# A nanobody against a pyridoxamine 5'-phosphate oxidase domain protein, one side chain at a time

The surface this nanobody covers is made of a few strands, the loops beside them and a short stretch of helix. It mixes charged side chains with small nonpolar ones and exposed backbone. It belongs to a pyridoxamine 5'-phosphate oxidase N-terminal domain-containing protein, our target.

Target sequence: MTSIERLLEVYPLSPAPNSLAKESVTILPTHARVIAASPFCVIATVGDGGLDQSPRGDAPGFVTVRDERTLVVPDRRGNNRLDTLRNVVADPRVGLVFLVPGVGEELRVRGTAVVSTDPAELARHEVRGVRPASVLVVTVERVYFQCARAIKRSRLWDNEARVDPGTVPSAGQMTREAGGFGSDDEAADYDRELDARQDATLY

Starting nanobody: QLQLVESGGGLVQAGGSLRLSCTASGSAYEMGWFRQGPGKEREFVAYINSFVDSTYYADSVKGRFTISRDNAKNTLYLQMNSLKSEDTAVYYCAAYDPENGGTYVWGKGTRVTVSS

Co-folded model of the target and the binder:
Amino acid sequence: MTSIERLLEVYPLSPAPNSLAKESVTILPTHARVIAASPFCVIATVGDGGLDQSPRGDAPGFVTVRDERTLVVPDRRGNNRLDTLRNVVADPRVGLVFLVPGVGEELRVRGTAVVSTDPAELARHEVRGVRPASVLVVTVERVYFQCARAIKRSRLWDNEARVDPGTVPSAGQMTREAGGFGSDDEAADYDRELDARQDATLY
Amino acid sequence: QLQLVESGGGLVQAGGSLRLSCTASGSAYEMGWFRQGPGKEREFVAYINSFVDSTYYADSVKGRFTISRDNAKNTLYLQMNSLKSEDTAVYYCAAYDPENGGTYVWGKGTRVTVSS
Repeated sequence: MTSIERLLEVYPLSPAPNSLAKESVTILPTHARVIAASPFCVIATVGDGGLDQSPRGDAPGFVTVRDERTLVVPDRRGNNRLDTLRNVVADPRVGLVFLVPGVGEELRVRGTAVVSTDPAELARHEVRGVRPASVLVVTVERVYFQCARAIKRSRLWDNEARVDPGTVPSAGQMTREAGGFGSDDEAADYDRELDARQDATLY
Repeated sequence: QLQLVESGGGLVQAGGSLRLSCTASGSAYEMGWFRQGPGKEREFVAYINSFVDSTYYADSVKGRFTISRDNAKNTLYLQMNSLKSEDTAVYYCAAYDPENGGTYVWGKGTRVTVSS
């Protein structure tokens, strides 16, 4: 499928008026309340290496709404790859999706970001005595909420749909297969240490 | 060009109370208080944001300080109770100015001295 004309032959229907009315060029107060309740988002960035997605999670409201066009996302301790920050410096376009456990609708944001080390911004996002090294200041261009169908189909918030973690490959197993460990024992050792190390380095 | 003027600082005994005010020359959604103690860096005290109807406090002042605002008067308040000697500082009002590209506009500060 290489043309919009061909795509529209497959999808000839227009969007419903209520679907279009879900979009805004600013953060509305109801959008801000959803962001304040959200402990989790994914930020999408574009860079020289292509598209990237990064999960961000913290206590609800960790992404702060400064005004109707501005969000602030703290950059917490991670693996020091800096892929998101490198992308933003090279190309400021970002997309965010906010999830709220128990809520089927998702909030999506498009805009541009800059990396900031302003001491007042860093101090505002201090947690357990630790300031982030930087924040992303997002200038918002589009906001809309997504219908709940994907959450409903996946039963993402349904406790009875949760898998036993042992039925999916572990981080050590995936690293082993990717060539990062020389043996299954090294992968198992990695898995045994991982949970405590992650808990000790959340901030 | 947003301007902020603080008032209400002074000398107070430990355990006492003081109320700071900050009058803004125009509207701002996000306003807050910062402070700078002797020989220390400026630190966050409290924010209020009227767009999202939220407040946030530094851990060191939670339960003792209350931030509030009167939108009709463009005035921000900080009620400081149970004051301690470590609260001695110059207190600055700050507001986010959208025209400054993601930085705060600051008042000149008001001095608070807590005597033991």

Each candidate makes one substitution in the reference, meaning the best design so far. All structures here are computed rather than measured, as is every verdict on whether binding rises, falls or holds steady. Residues are numbered sequentially along each chain, without an antibody numbering scheme.

## Around the target's R66 and T70

The first candidate, E30N, is predicted to bind worse than the starting design. The binder's E30, in the CDR1 loop, rests against the target's strand residue R66 and forms a salt bridge with R124 on the target's helix. With asparagine there, the binder cannot be placed reliably. Losing a negative charge beside two arginines is the likely cause, and E30 stays.

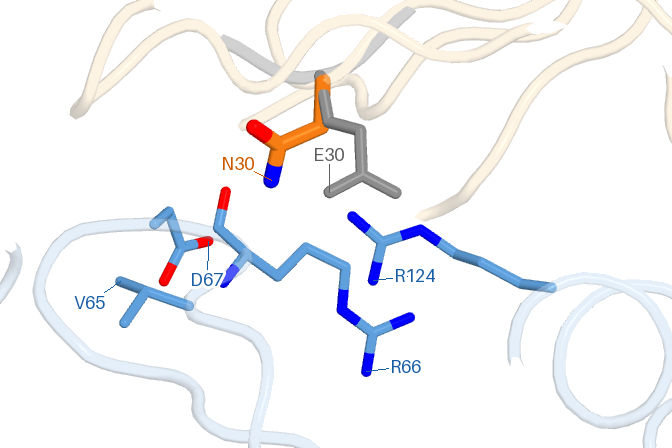
E30N laid onto the reference pose, with the old side chain in gray, the new one in orange and target residues V65, R66, D67 and R124 in blue. Each close-up shows one of several predicted models, with close polar atoms joined by dashes; the text counts only contacts that most of the models share.

Y96F, in the binder's CDR3 loop, is predicted to bind far better. Tyrosine lies against the target's R66, and phenylalanine keeps that contact while also reaching T70. The two differ only by a hydroxyl, which is costly to bury without a hydrogen-bond partner, so the plain ring probably settles more comfortably against the strands. This candidate becomes the reference.

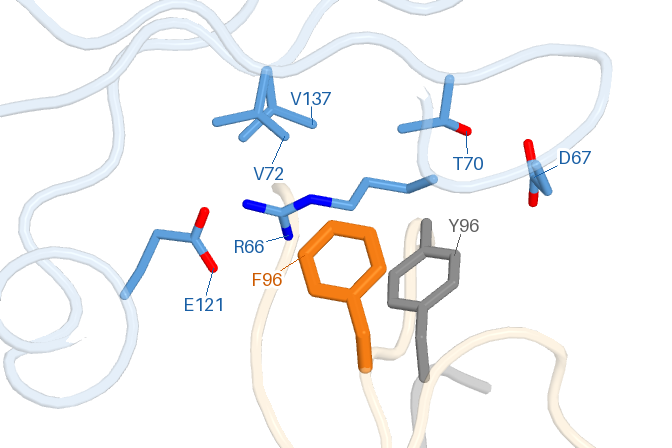
Y96F among target residues R66, D67, T70, V72, E121 and V137.

With P98S, further along CDR3, predicted binding is essentially unchanged. Proline touches the target's T70, whereas serine makes a hydrogen bond to its D67. One interaction seems to pay for the other, and the reference keeps its proline.

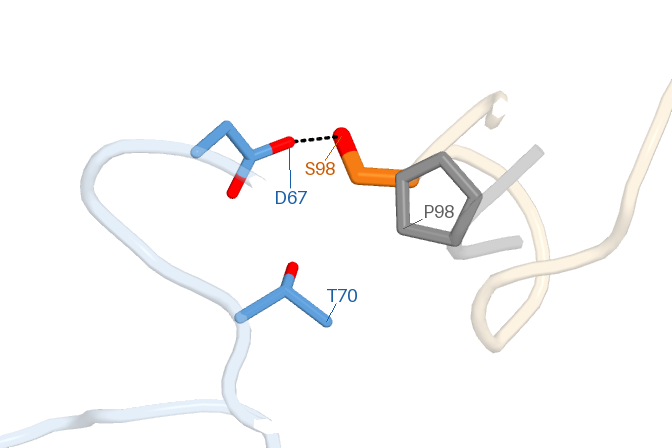
P98S beside the target's D67 and T70.

At the same position, P98H is computed to be strongly unfavorable. Proline's contact with the target's T70 gives way to a complex with no dependable arrangement. Since the small serine is tolerated, the histidine ring may simply need more room than this spot offers.

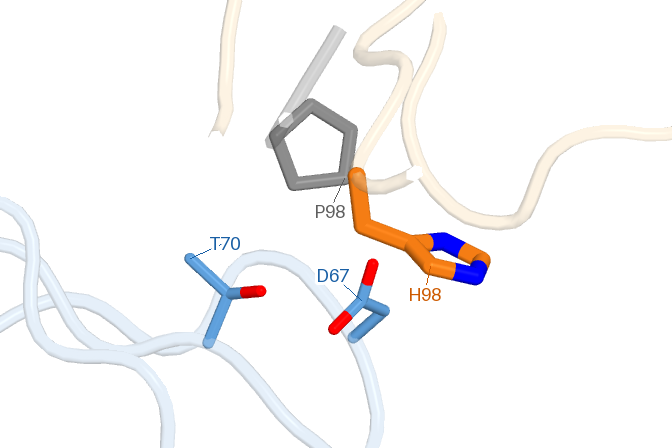
P98H with target residues D67 and T70.

## The target's V65 strand and the neighboring arginines

V52F, in the binder's CDR2 loop, has a large negative predicted effect. Valine makes a nonpolar contact with the target's V65, but the phenylalanine version finds no convincing fit. Both side chains are hydrophobic, which points to size or shape as the difficulty.

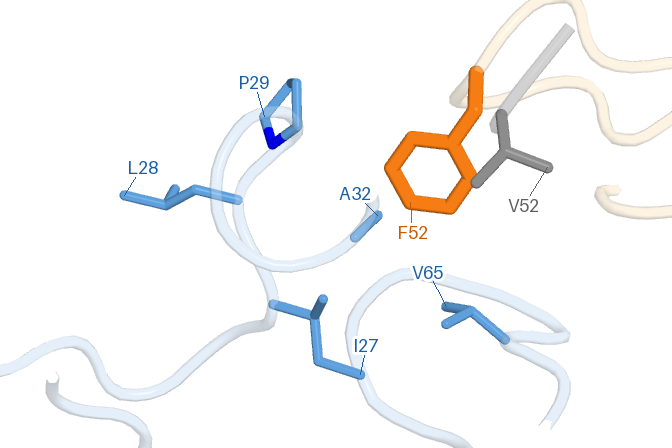
V52F near the target's I27, L28, P29, A32 and V65.

Predicted binding is sharply reduced by E30M. In the current reference, the binder's glutamate forms salt bridges with both R66 and R124 of the target. With methionine, the nanobody docks differently: M30 lies against the target's I27, P29, A32 and E68, and has a backbone hydrogen bond to E68. These contacts belong to another pose and evidently do not make up for the lost charge pairing.

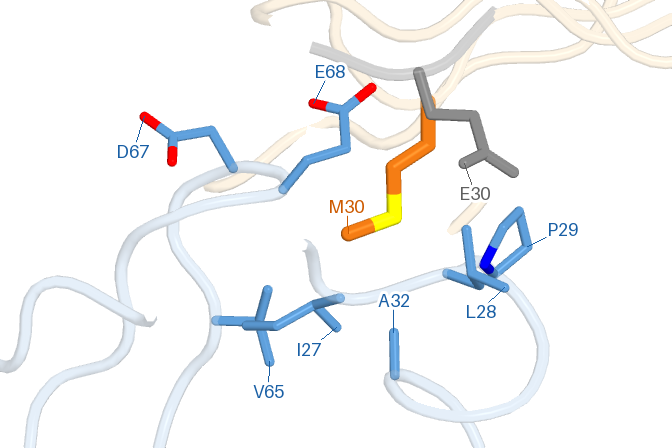
E30M with the old binder laid onto the new pose, showing target residues including I27, P29, A32 and E68.

The N49M candidate is predicted to bind much worse. The binder's N49, in CDR2, hydrogen-bonds to the backbone of the target's R66, and with methionine the binding geometry becomes uncertain. A longer, nonpolar side chain cannot reproduce the amide's bond, which may help hold the loop against the strand.

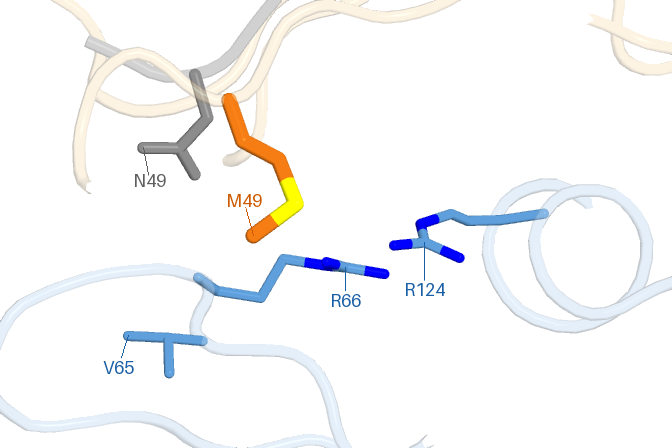
N49M alongside target residues V65, R66 and R124.

For N49T, the predicted effect is also strongly negative. No trustworthy pose emerges to show a replacement for the bond to the target's R66 backbone. Threonine can form hydrogen bonds, but it is shorter and branches close to the main chain. Taken with methionine, it suggests that this position needs asparagine's reach and geometry as well as its polarity.

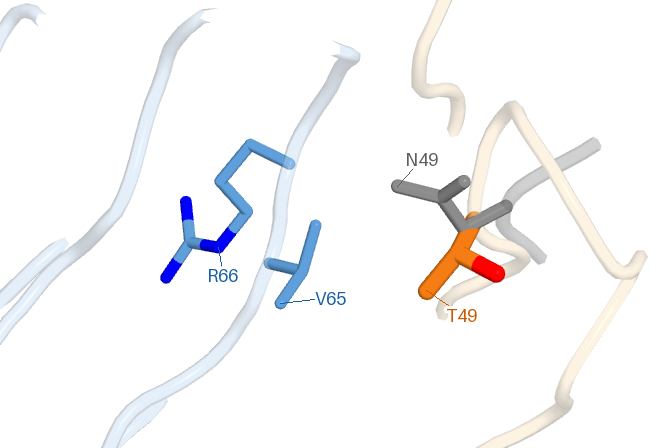
N49T laid onto the reference pose, next to the target's V65 and R66.

E30L is computed to be highly unfavorable. Leucine cannot form glutamate's salt bridges with the target's R66 and R124, and the nanobody is left without a well-defined placement. Asparagine, methionine and leucine differ in shape and polarity but are all neutral, so missing charge is the simplest shared explanation.

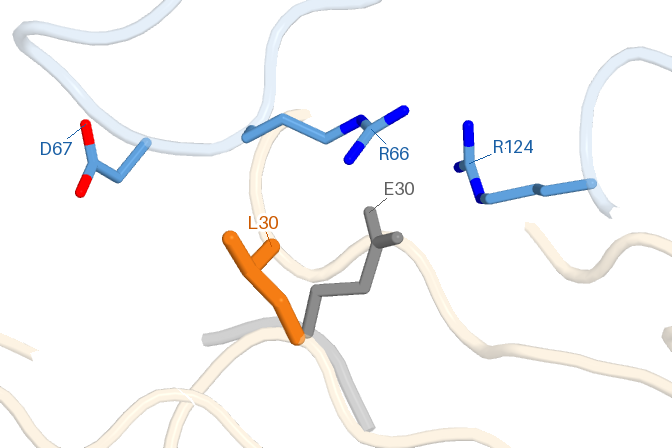
E30L superimposed on the reference pose, with target residues R66, D67 and R124.

## The target's acidic loop and the contacts around it

P98K is predicted to bind worse. The binder exchanges proline's contact with the target's T70 for a salt bridge from lysine to E68, and its Y104 gains a hydrogen bond to the target's R66. Those gains do not explain the result. Perhaps an exposed salt bridge is worth too little to offset pinning down a long, flexible side chain.

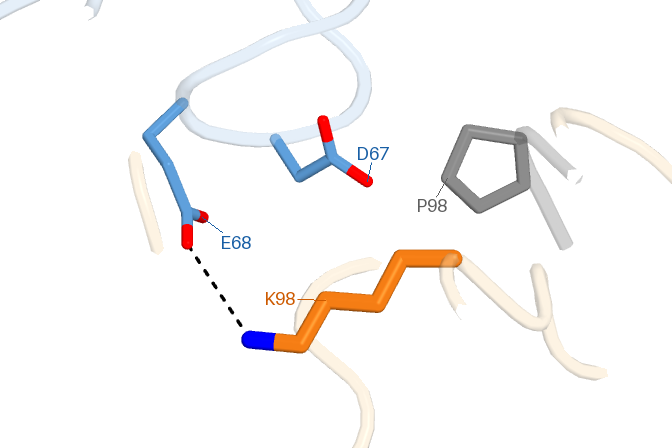
P98K with the old binder laid onto the new pose, beside the target's D67 and E68.

With Y47K, at the base of CDR2, predicted binding is greatly reduced. The binder's tyrosine leans on the target's R124 and hydrogen-bonds to it, while the lysine candidate has no reliable docking arrangement. The substitution removes a flat ring suited to lying against arginine and brings like charges together, and either could be responsible.

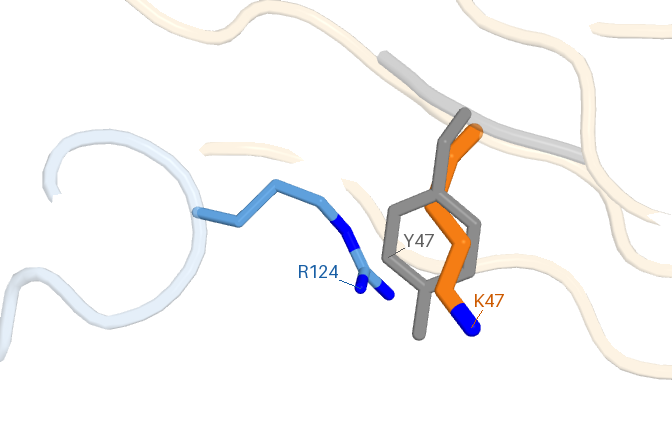
Y47K and the target's R124.

The predicted effect of V52S is large and negative. Valine's contact with the target's V65 is again at stake, and again the complex is poorly defined. Serine is small and polar where phenylalanine is big and nonpolar, so the pair suggests that binder position 52 wants a compact hydrophobic group.

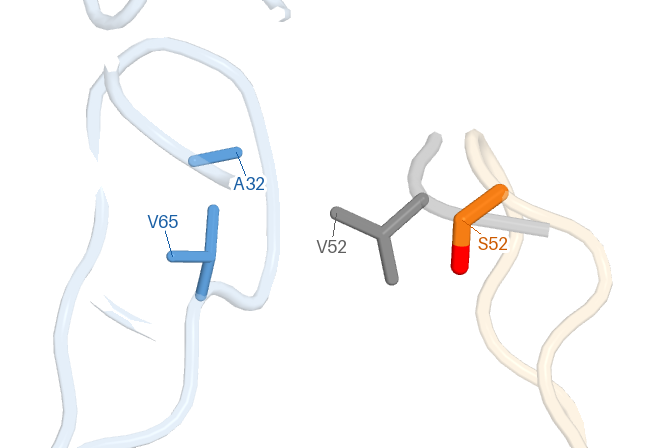
V52S placed on the reference pose, near target residues A32 and V65.

Y29Q, in CDR1, is computed to be unfavorable. Tyrosine and glutamine both sit against the target's D67, so the contacts give no clear reason. The ring may offer a broader, more rigid surface, and the reference retains it.

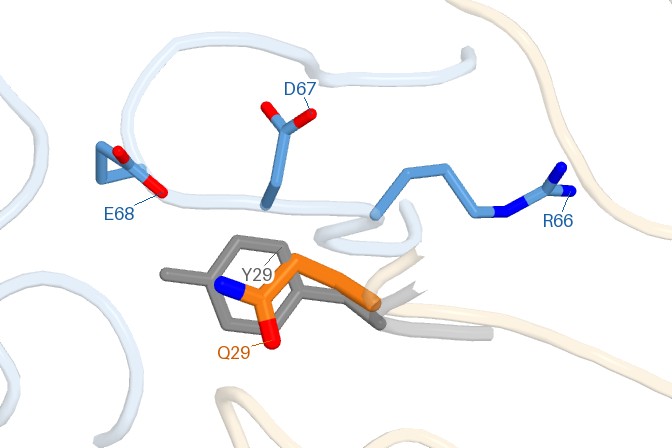
Y29Q beside the target's R66, D67 and E68.

Predicted binding is improved by F51Y, in CDR2. The binder's phenylalanine covers the target's V65, D67 and E68. Tyrosine preserves those contacts and adds a hydrogen bond to the backbone of I27, in a neighboring target loop. The hydroxyl probably helps because it finds a partner without disturbing the ring's packing. Y51 joins F96 in the new reference.

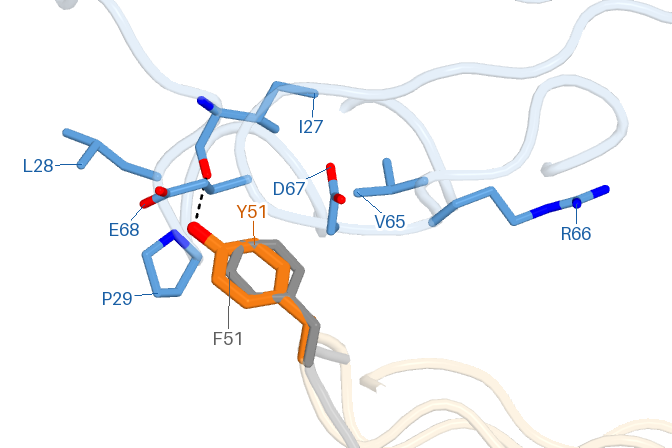
F51Y with target residues including I27, V65, D67 and E68.

## From the target's T70 to its helix

P98N is predicted to bind far worse than this reference. Asparagine trades proline's contact with the target's T70 for a hydrogen bond to D67, and the binder's Y104 loses its hydrogen bond to E121 on the target's helix. Serine makes the same local trade at no clear cost in the earlier reference, so the penalty here may come from a wider disturbance of CDR3.

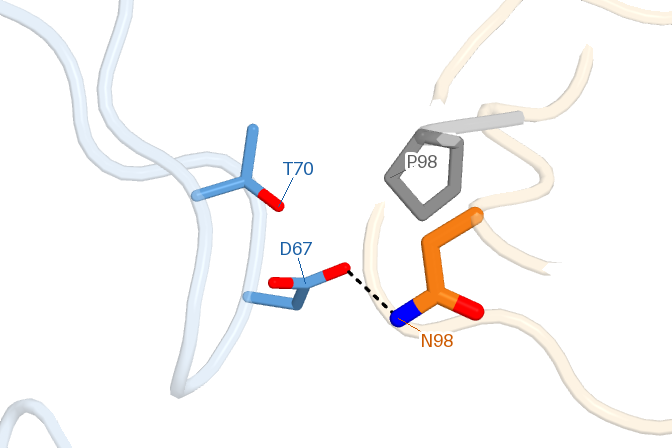
P98N next to target residues D67 and T70.

F96Y, which restores the starting residue, is computed to be strongly unfavorable. The ring still meets the target's R66 but no longer reaches T70. The binder's P98 also loses touch with T70, and its Y104 loses the hydrogen bond to the target's E121. One hydroxyl appears to alter how the whole loop sits, and the preference for phenylalanine holds with either ring at binder position 51.

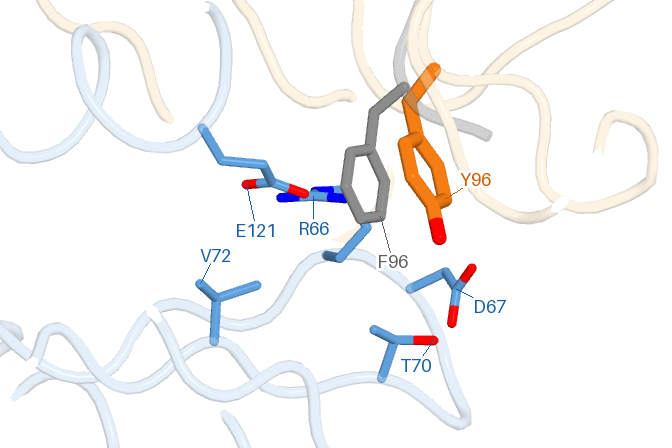
F96Y amid the target's R66, D67, T70, V72 and E121.

E30D has a positive predicted effect. Aspartate is one carbon shorter than glutamate, yet it still rests on the target's R66 and forms salt bridges with R66 and R124. Elsewhere, the target's R131 loses a salt bridge with the binder's E41 and a backbone hydrogen bond with the binder's R42. The binder's Y47 also gives up its hydrogen bond to R124 while remaining against it. The contacts alone do not account for the gain, though a shorter acid may hold the same charge in place with less flexibility to sacrifice. D30 is carried forward.

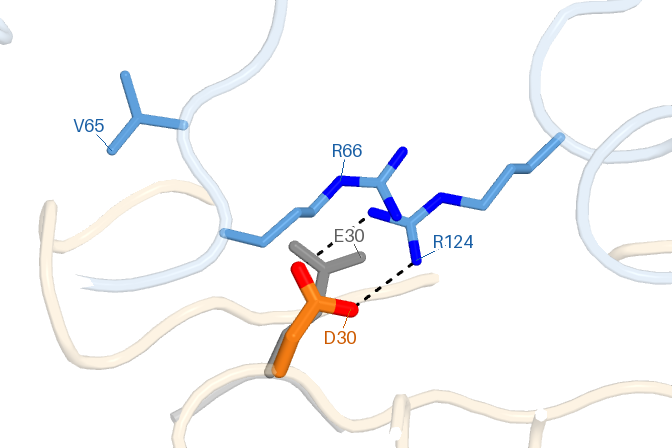
E30D with target residues V65, R66 and R124.

## The whole interface

The best design overall combines E30D, F51Y and Y96F. It is predicted to bind far better than the starting nanobody, and its interface is modelled with confidence.

Final sequence: QLQLVESGGGLVQAGGSLRLSCTASGSAYDMGWFRQGPGKEREFVAYINSYVDSTYYADSVKGRFTISRDNAKNTLYLQMNSLKSEDTAVYYCAAFDPENGGTYVWGKGTRVTVSS

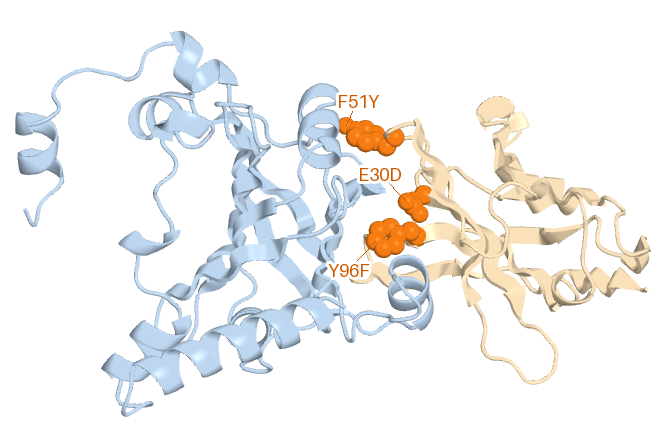
The final complex, with the target in pale blue, the binder in pale orange and the changed side chains D30, Y51 and F96 as orange spheres.

The predictions favor a negative charge at binder position 30, paired with the target's R66 and R124, with aspartate ahead of glutamate. They also favor aromatic rings matched to their surroundings: phenylalanine at 96, against the target's R66 and T70, and tyrosine at 51, where a hydroxyl can reach the target's I27 backbone. Among the residues tried, the binder does best with asparagine at 49 for the target's strand backbone, valine at 52 for its V65, and tyrosines at 29 and 47 for its D67 and R124. Position 98 suits proline and tolerates serine.

The binder's F34, F44, Y104 and W106 cover the target's helix in the model, although no substitution tests their importance.

The predictions argue against a neutral residue at binder position 30, lysine at 47, methionine or threonine at 49, a bulky or polar group at 52, a ring hydroxyl at 96 and glutamine at 29. At 98 they disfavor histidine, lysine and asparagine, even when the new side chain finds a polar partner on the target.